Biochemist: The site on our target, L-dopachrome isomerase, includes the very first residue of its chain, a methionine. The binder is an antibody Fv, numbered sequentially along each chain.

The target sequence is MPVIHTHVSVKTTKEQREALKSIYGQAITAVPGKSESWLMCPFEDEMPIYFAGDDAPAAYIEVNVFGNKVDRSAWEKLTAEIMQGLHDVLGINEDRTYIRYTATLDWGWNGSNF

The starting design is VH: QVQLQESGAEVMKPGASVKISCKATGYTFTNYYMEWVKQRPGHGLEWIGEIYPGNGKTYYNEKFKGKATFTADTSSNTAYMQLSSLTSEDSAVYYCAREEDQVLYWGQGTTLTVSS VL: DIELTQSPATLSVTPGDSVSLSCRASQSVRKLLHWYQQKSHESPRLLIKYAKFLESGIPSRFSGSGSGTDFTLSINSVETEDFGMYFCQQNYSDPLTFGGGTKLEIK

A model of the two together, with the target as the first chain:
């Protein structure tokens, strides 16, 4: 049960969001037992972002997964694939992208908590 | 439909080795941990360890280090467990199981009998 | 290692009775506690996942409760097909561990 939450300072089109959704769907398989089937991909665009005092194009990505046993090597592969996708689709440089990773058992769905 | 098909029952002599197979269908074999579990009357169920077929990484219960060896063949979607230096204590049913979101989904089991 | 202690070891009941099976962990497993049914010469069948989530295709007479160290599997109005072994399993911490089981048998 994963979420890849995208925050970018540029405007996105539906076509660009579909492309990123497809990249994320493939990328999330780097985390054992995760697939696009349970993936949620929220997008927030035109978000003012200052990085090092500068408002040039930037991204802030939150990756959240259900679990407490995620191998950190999965994060390294996700970082590479997500940052390449943001560069290719939105033109956002990797040196202006942060990705924050969280694994937690504190998860609700369908009226209940896990 | 997700299915795990294990190899058939084995009868072995002490000191031999055996290789149990687990063929996976209905899901992407390389994306999920494969677990191995031993069931024996009087000892209950014991986790042997796991393999991630996507990168070949293995993790063993300390109790089974040196006894069990996991491999995976991604071309045939088949996981293997080899048991070495067999003794009567290795007589049991052995299960493979796919792990998804920290829940196990089981194969049908392989009965191993070790007798002189 | 996290020990799971099931009680009672054997539970003899008449069809139509309602029953509760206990599983206690030696330390917290949060809700990463699953319940399985196993009949003679069969593989374990998942009943309840994450302490209380009913697996698809399992009858609603089965329910689970608990968190942390104290867990209960309940069967409302036992049917003849429910007789067999029941065990809990934790997946919070390695090594994965299993309870010793409760045998549900006809009185």
């Amino acid at each position: 049960m994963p979420v890849i939450h995208t925050h970018v300072s540029v405007k996105t089109t539906k076509e660009q969001r579909e492309a990123l959704k497809s990249i994320y769907g493939q990328a999330i398989t780097a985390v054992p037992g995760k697939s696009e089937s349970w993936l949620m991909c929220p997008f927030e665009d035109e978000m003012p972002i200052y990085f090092a005092g500068d408002d040039a194009p930037a991204a802030y990505i939150e990756v959240n997964v259900f679990g407490n046993k995620v191998d950190r090597s999965a994060w390294e592969k996700l970082t590479a694939e997500i940052m390449q996708g943001l560069h290719d689709v939105l033109g956002i440089n990797e040196d202006r992208t942060y990705i924050r990773y969280t694994a937690t058992l504190d998860w609700g769905w369908n009226g209940s908590n896990f | 439909q997700v299915q795990l098909q294990e190899s058939g029952a084995e009868v072995m002599k002490p000191g031999a080795s055996v290789k149990i197979s687990c063929k996976a269908t209905g899901y992407t074999f390389t994306n999920y941990y494969m677990e191995w579990v031993k069931q024996r009357p009087g000892h209950g169920l014991e986790w042997i360890g796991e393999i991630y077929p996507g990168n070949g990484k293995t993790y063993y219960n300390e109790k089974f280090k040196g006894k069990a060896t996991f491999t995976a063949d991604t071309s045939s979607n088949t996981a293997y467990m080899q048991l070495s230096s067999l003794t009567s204590e290795d007589s049991a049913v052995y299960y493979c199981a796919r792990e998804e979101d920290q829940v196990l989904y089981w194969g049908q089991g392989t009965t191993l009998t070790v007798s002189s | 290692d996290i020990e799971l202690t099931q009680s009672p070891a054997t539970l003899s009941v008449t069809p139509g009775d309602s029953v509760s099976l206990s599983c206690r962990a030696s330390q917290s497993v949060r809700k990463l506690l699953h319940w399985y049914q196993q009949k003679s010469h069969e593989s374990p069948r998942l009943l309840i996942k994450y302490a209380k989530f009913l697996e698809s295709g399992i009858p609603s007479r089965f329910s689970g409760s608990g968190s942390g160290t104290d867990f209960t599997l309940s069967i409302n109005s036992v049917e003849t097909e429910d007789f067999g072994m029941y065990f809990c399993q934790q997946n919070y911490s390695d090594p994965l561990t299993f309870g010793g089981g409760t045998k549900l048998e006809i009185k």

What are the answers based on?

Structural biologist: Every structure is predicted, and every outcome comes from comparing those computed interfaces, with nothing measured. Antibody residues are marked heavy or light, and all others belong to the target.

Biochemist: The first step pairs light Y92H with light D94L. How does that look for binding?

Structural biologist: Very poor; predicted binding deteriorates sharply. Originally, light Tyr92 rests against Leu105 and hydrogen-bonds to Asn68 through its backbone, while light Asp94 forms a salt bridge with Lys69. The variant cannot be placed reliably on the target, so its contacts are unknown. The starting design remains the running best.

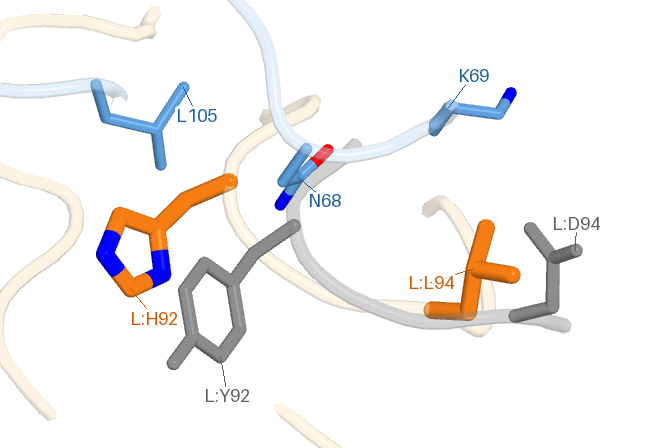
Light Y92H and D94L near Asn68, Lys69 and Leu105, with old side chains gray, new ones orange and target residues blue. These views use one predicted model apiece and draw its polar contacts as dashes; the text follows the consensus of the predictions, so the two can differ.

Biochemist: Is heavy Y33H worth synthesizing if I want tighter binding?

Structural biologist: Probably not; modelled binding looks unchanged. Tyrosine and histidine both lie against Pro32, which suggests that either flat ring can cover the proline. Heavy Tyr33 stays.

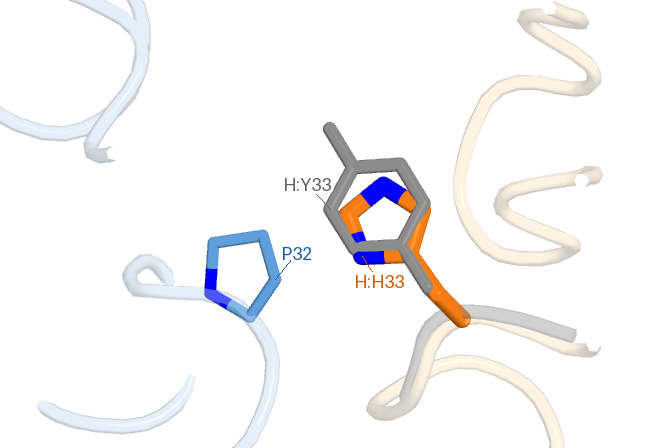
Heavy Y33H beside target Pro32.

Biochemist: Should heavy N31Y with light Y50R be considered a downgrade?

Structural biologist: Yes, a predicted downgrade, so neither is kept. Heavy 31 still meets Thr29 and Gly33, and light 50 still meets Phe66 and Phe114. Elsewhere, hydrogen bonds to the Thr29 and Leu105 backbones appear, but heavy Asp101 loses Met1 and Phe66. Arginine's charge may sit badly beside phenylalanines, though this step doesn't isolate it.

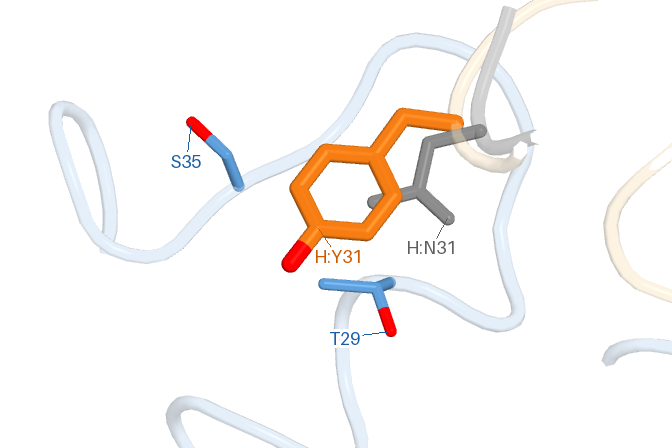
Heavy N31Y with target Thr29 and Ser35.

Biochemist: Does heavy D101E with light K31R improve binding?

Structural biologist: Yes, a computed improvement, and this becomes the running best. Heavy Glu101 keeps the aspartate's salt bridge to Lys34 and its hold on Met1. It gives up Phe66, but now lies along Lys34 and bonds backbone to backbone with Gly33, perhaps helped by its extra methylene. Light 31 touches Phe114 either way.

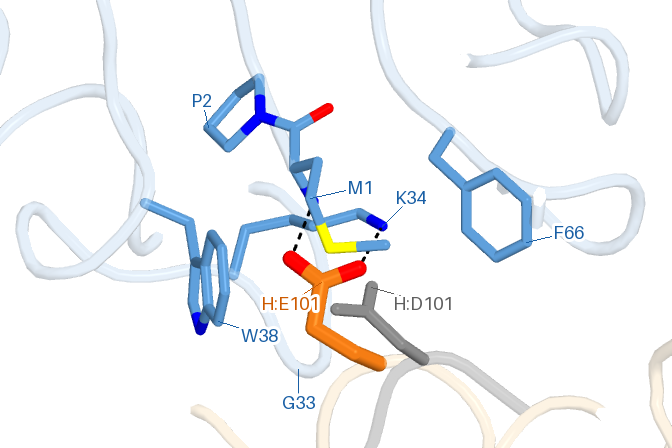
Heavy D101E among target Met1, Gly33, Lys34 and Phe66.

Biochemist: Would swapping the running best for the light R31K variant improve our hit?

Structural biologist: No, it's predicted to be a lateral change, so light Arg31 stays. Lysine leans on Phe114 just as arginine does. Since undoing this substitution costs nothing evident, the previous gain probably comes from heavy Glu101.

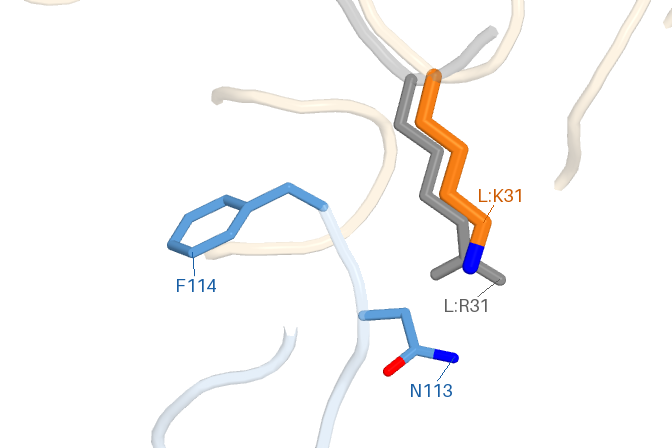
Light R31K next to target Asn113 and Phe114.

Biochemist: How does light Y92E look?

Structural biologist: Poor; modelled binding deteriorates, and the tyrosine stays. Glutamate preserves the backbone bond to Asn68 and the contact with Leu105. Heavy Glu50 gains a salt bridge to Lys69, among other new polar contacts, but heavy Gln102 loses its bond to the Asn68 backbone, light Asn91 its backbone bond to Lys69, and light Phe53 its contact with Phe114. A carboxylate may be unwelcome against the greasy Leu105.

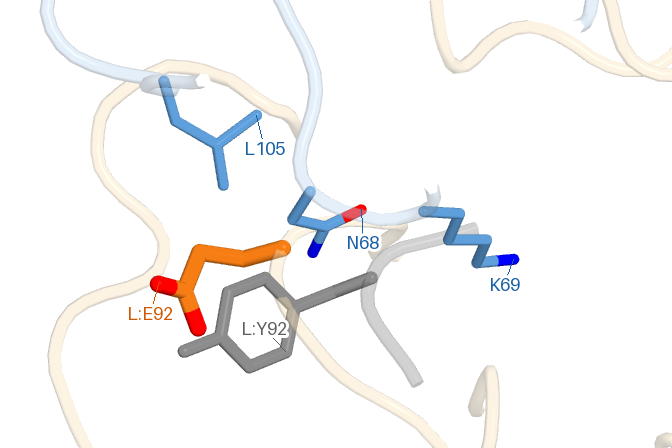
Light Y92E with target Asn68, Lys69 and Leu105.

Biochemist: Is light K52Y with light Y92H worth making?

Structural biologist: No, it's expected to bind far worse. Light 52 stays against Ser112 but trades its hydrogen bond there for one to the Asn113 backbone. Light His92 keeps the Asn68 bond and leaves Leu105. Those modest shifts don't explain so large a drop. Both variants carrying this histidine fare badly, though neither tests it alone.

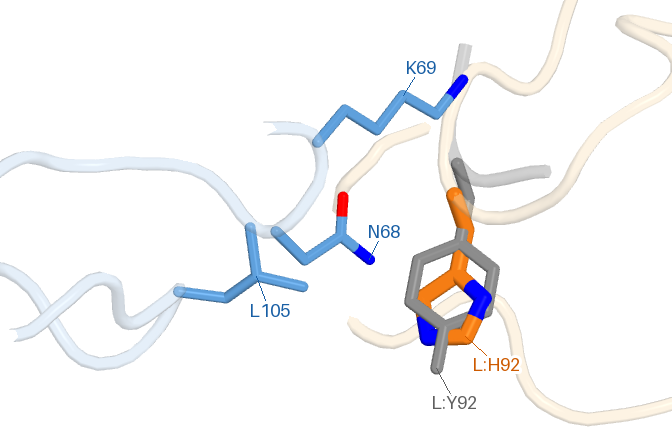
Light Y92H near target Asn68, Lys69 and Leu105.

Biochemist: Is heavy N31H a downgrade from the running best?

Structural biologist: No, a predicted upgrade, and it is carried forward. Like the asparagine, histidine sits against Thr29 and pairs its backbone with that of Gly33. It actually loses a hydrogen bond to Thr29, so the contacts leave the gain unexplained. The ring might simply cover the threonine better.

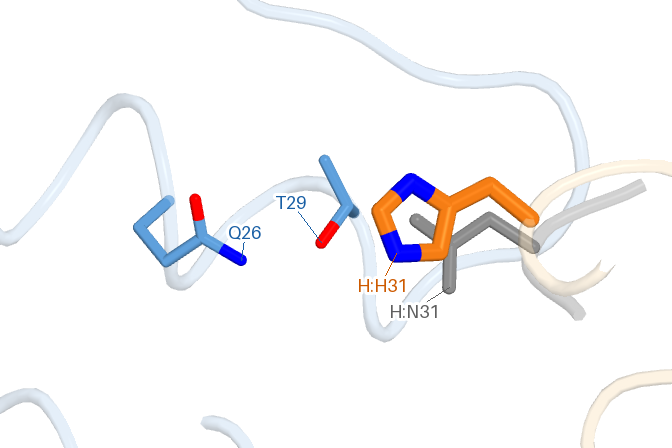
Heavy N31H beside target Gln26 and Thr29.

Biochemist: Do heavy Y32D, heavy Y52W and light R30K together represent an improvement?

Structural biologist: No, a regression in modelled binding. Heavy Asp32 hydrogen-bonds to the Gly33 backbone where tyrosine rested on that residue, and heavy Trp52 adds Ala30 to the existing Pro32 contact. Light Lys30 keeps Leu105 but lacks the arginine's salt bridge to Asp106. Light Arg31 also leaves Asn113, and light Leu32 leaves Phe66. The light-chain losses plausibly outweigh the gains.

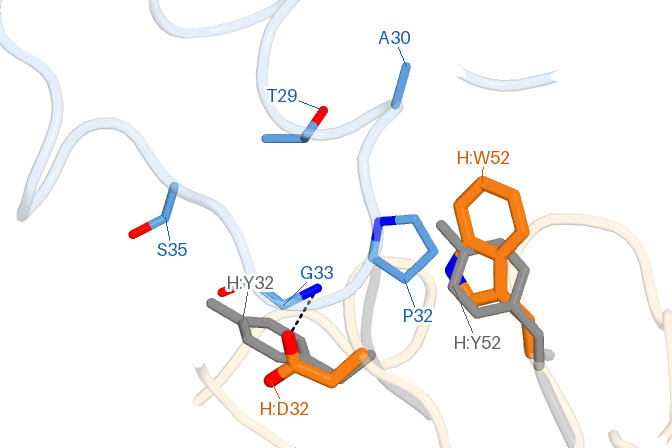
Heavy Y52W and Y32D around target Ala30, Pro32 and Gly33.

Biochemist: Would switching to light L32E with light S93A help?

Structural biologist: No, a predicted setback. Light Leu32 spans Phe66 and Leu105, whereas glutamate reaches only Leu105. Light 93 just grazes Lys69 as serine or alanine, and heavy Tyr59 gains a hydrogen bond to Asp71. The likeliest cost is putting a charge on a hydrophobic patch, though the substitutions aren't separated.

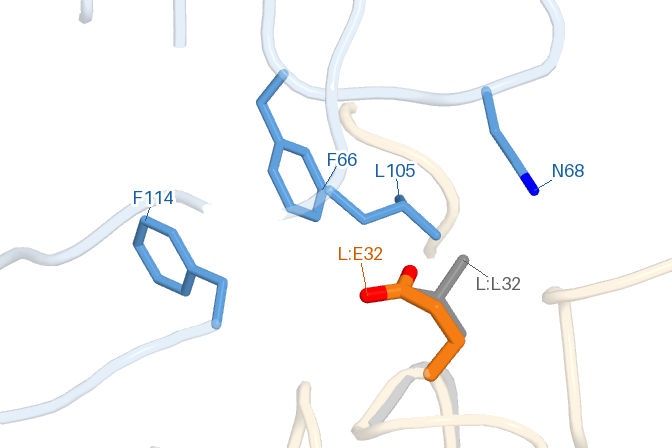
Light L32E with target Phe66, Asn68, Leu105 and Phe114.

Biochemist: How do heavy F29L, light Y50F and light Y92L look together?

Structural biologist: Promising: computed binding improves, and all three join the running best. Heavy 29 makes no lasting target contact in either form. Light Phe50 meets Phe66 and Phe114 without needing the hydroxyl, and light Leu92 keeps the backbone bond to Asn68 while leaving Leu105. Lys69 exchanges its hydrogen bonds with light Asn91 for a salt bridge with heavy Glu50, and heavy Glu101 recovers a backbone bond to Gly33 that comes and goes between models. No single substitution can claim the credit.

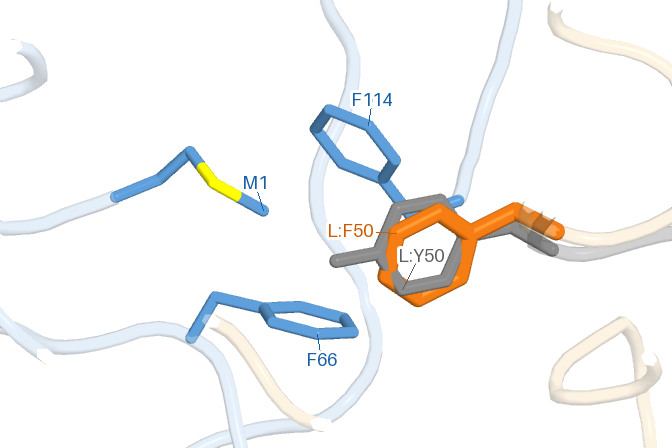
Light Y50F near target Met1, Phe66 and Phe114.

Biochemist: For tighter binding, is heavy Y32R with heavy E101H and light L92S worth synthesizing?

Structural biologist: No, it's predicted to bind much worse, and no dependable binding arrangement emerges. In the running best, heavy Tyr32 covers Gly33, heavy Glu101 engages Met1, Gly33 and Lys34, and light Leu92 bonds to Asn68. Removing the acid that pairs with Lys34 while adding a positive charge nearby is a plausible cause.

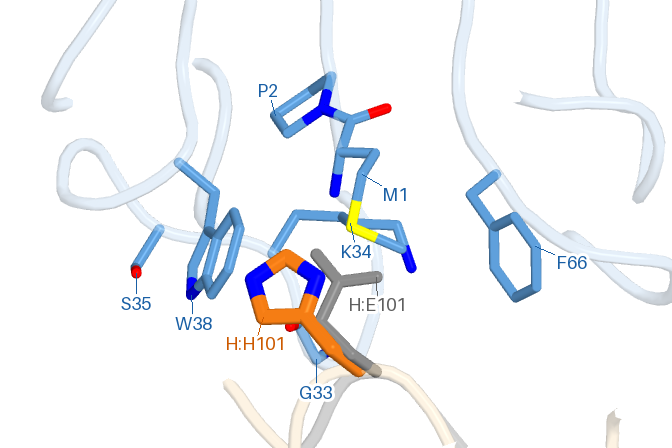
Heavy E101H among target Met1, Gly33, Lys34 and Trp38.

Biochemist: Should we count heavy Y32F with light F50R as a downgrade?

Structural biologist: Yes, a large one in the predictions. Heavy 32 stays on Gly33, light 50 stays on Phe66 and Phe114, and heavy Gln102 even gains contact with Lys69, so the contacts alone don't explain it. Arginine at light 50 again accompanies a loss, suggesting that this aromatic patch dislikes a charge.

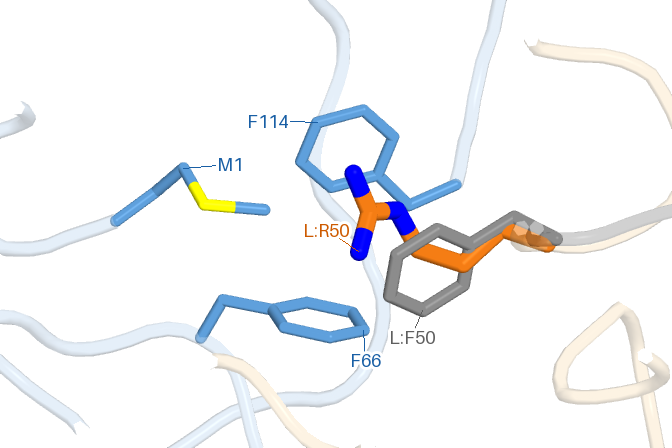
Light F50R beside target Met1, Phe66 and Phe114.

Biochemist: Does combining heavy E101D, light F50Y and light D94L improve binding?

Structural biologist: No, a steep computed regression. Heavy Asp101 retains Met1 and the salt bridge, but no longer lies along Lys34 or bonds to Gly33. Light Tyr50 keeps the same aromatic partners, and light 94 goes from brushing Lys69 to no consistent contact. This fits the earlier preference for the longer acid, although the other substitutions may contribute.

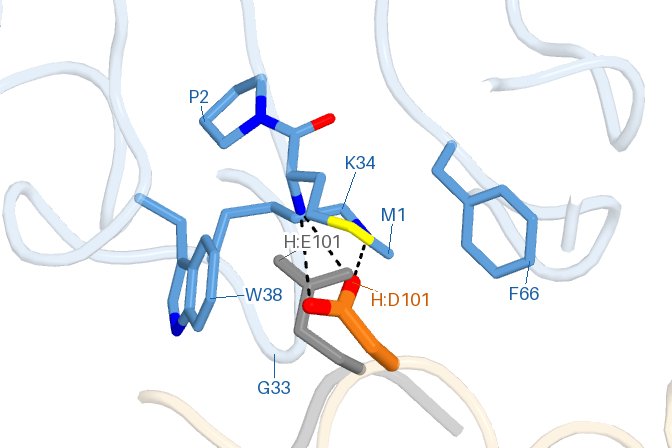
Heavy E101D with target Met1, Gly33, Lys34 and Phe66.

Biochemist: Would adopting heavy Y32E, light F53Y and light D94G improve our hit?

Structural biologist: Yes, a predicted improvement, making this the running best. Light Tyr53 keeps the phenylalanine's contacts with Trp109, Ser112 and Phe114, adds Asn113, and hydrogen-bonds to the backbones of Trp109 and Ser112. Heavy Glu32 largely withdraws from Gly33, and light Gly94 gives up a marginal contact with Lys69. The new hydroxyl is an appealing explanation, but it arrives with two other changes.

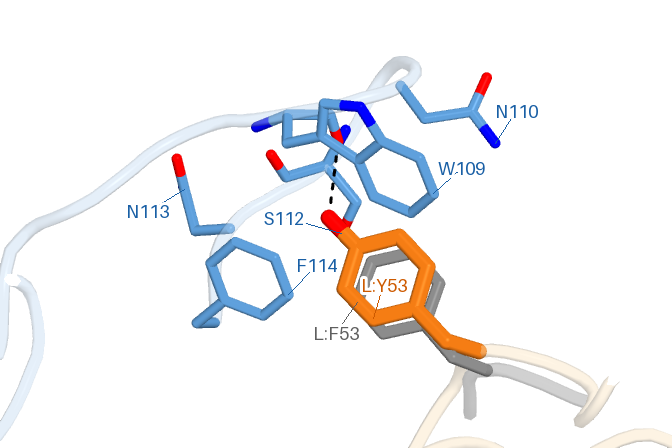
Light F53Y against target Trp109, Ser112, Asn113 and Phe114.

Biochemist: How does binding look with heavy E50K, light Y53W and light N91Y?

Structural biologist: Very poor; it falls sharply in the model. Heavy Lys50 loses the glutamate's salt bridge to Lys69 and may repel that lysine, which also parts from heavy Glu35 and heavy Tyr33. Light Trp53 still covers Trp109, Ser112 and Phe114, but loses Asn113 and the backbone bonds. Light Tyr91 drops faint contacts with Asn68 and Lys69, and heavy Asn55 releases Asp71. The blame could be shared.

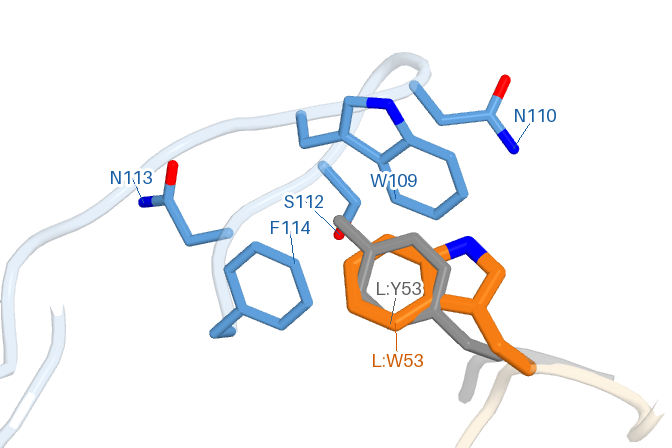
Light Y53W near target Trp109, Ser112, Asn113 and Phe114.

Biochemist: Is light F50W with light Y53F worth making?

Structural biologist: No, it's expected to bind worse. Light Trp50 keeps Phe114 but trades Phe66 for Met1 and Trp38. Light Phe53 touches Asn110 in place of Asn113 and loses the bonds to the Trp109 and Ser112 backbones, although light Lys52 gains one to Ser112. Either the bulkier ring or the missing hydroxyl could be responsible.

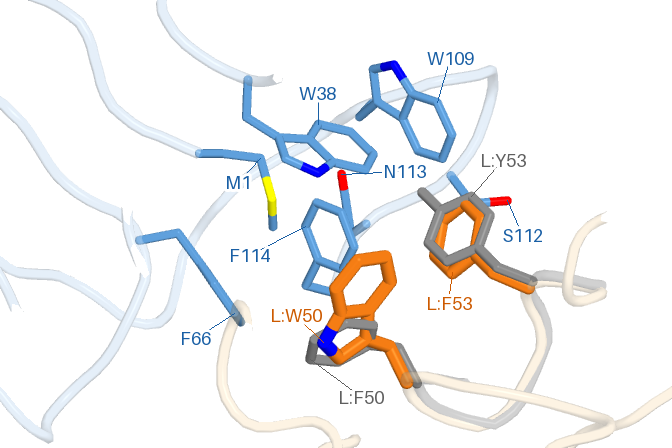
Light Y53F and F50W among target Trp38, Phe66, Trp109, Ser112 and Phe114.

Biochemist: Would heavy Q102T be a downgrade?

Structural biologist: Yes, a severe predicted downgrade. Heavy Gln102 hydrogen-bonds to both the side chain and backbone of Asn68 and lies against Lys69, while threonine merely skims Phe66 and Asn68. Heavy Glu101 also loses its Gly33 bond and light Tyr53 its Ser112 bond, and new bonds from light Lys52 and light Asn91 don't compensate. The short, branched side chain probably cannot span the gap.

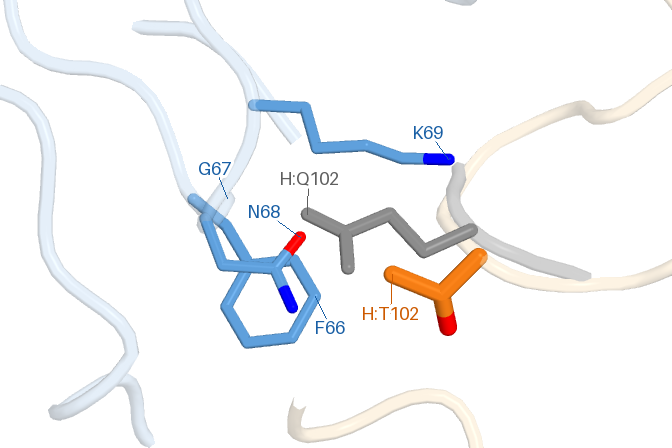
Heavy Q102T beside target Phe66, Gly67, Asn68 and Lys69.

Biochemist: Which design comes out best overall?

Structural biologist: The one from the step introducing heavy Y32E, light F53Y and light D94G. It also inherits heavy F29L, N31H and D101E, and light K31R, Y50F and Y92L. Its interface is confidently modelled, and its predicted binding is far better than the starting design's.

Its sequence is VH: QVQLQESGAEVMKPGASVKISCKATGYTLTHEYMEWVKQRPGHGLEWIGEIYPGNGKTYYNEKFKGKATFTADTSSNTAYMQLSSLTSEDSAVYYCAREEEQVLYWGQGTTLTVSS VL: DIELTQSPATLSVTPGDSVSLSCRASQSVRRLLHWYQQKSHESPRLLIKFAKYLESGIPSRFSGSGSGTDFTLSINSVETEDFGMYFCQQNLSGPLTFGGGTKLEIK

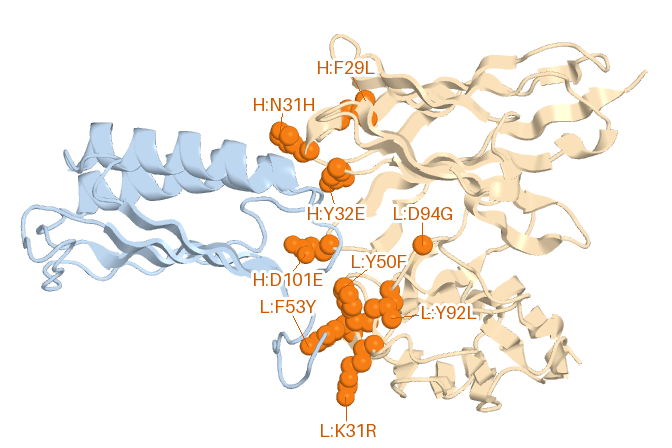
The final complex, with the target pale blue, the binder pale orange and side chains that differ from the start as orange spheres.

Biochemist: So what does this target want from a binder?

Structural biologist: On the heavy chain, the predictions favor polar side chains with reach: glutamate at 101 for Met1 and Lys34, and glutamine at 102 for Asn68. Along with histidine at heavy 31 against Thr29, these have the cleanest support. The final model also puts heavy Tyr33 and Tyr52 on Pro32, surrounds Lys69 with heavy Glu35, Glu50 and Glu99, and pairs heavy Lys57 with Asp71.

On the light chain, where the evidence mostly comes from combined substitutions, they favor leucine at 32 and phenylalanine at 50 over the patch formed by Phe66, Leu105 and Phe114. Arginine at light 30 suits Asp106, and tyrosine at light 53 offers both a ring and a hydroxyl to the target's C-terminal loop. They argue against charges at light 32 or 50, glutamate or histidine at light 92, shortening heavy 101 or 102, and replacing the heavy-chain acids that face Lys34 and Lys69.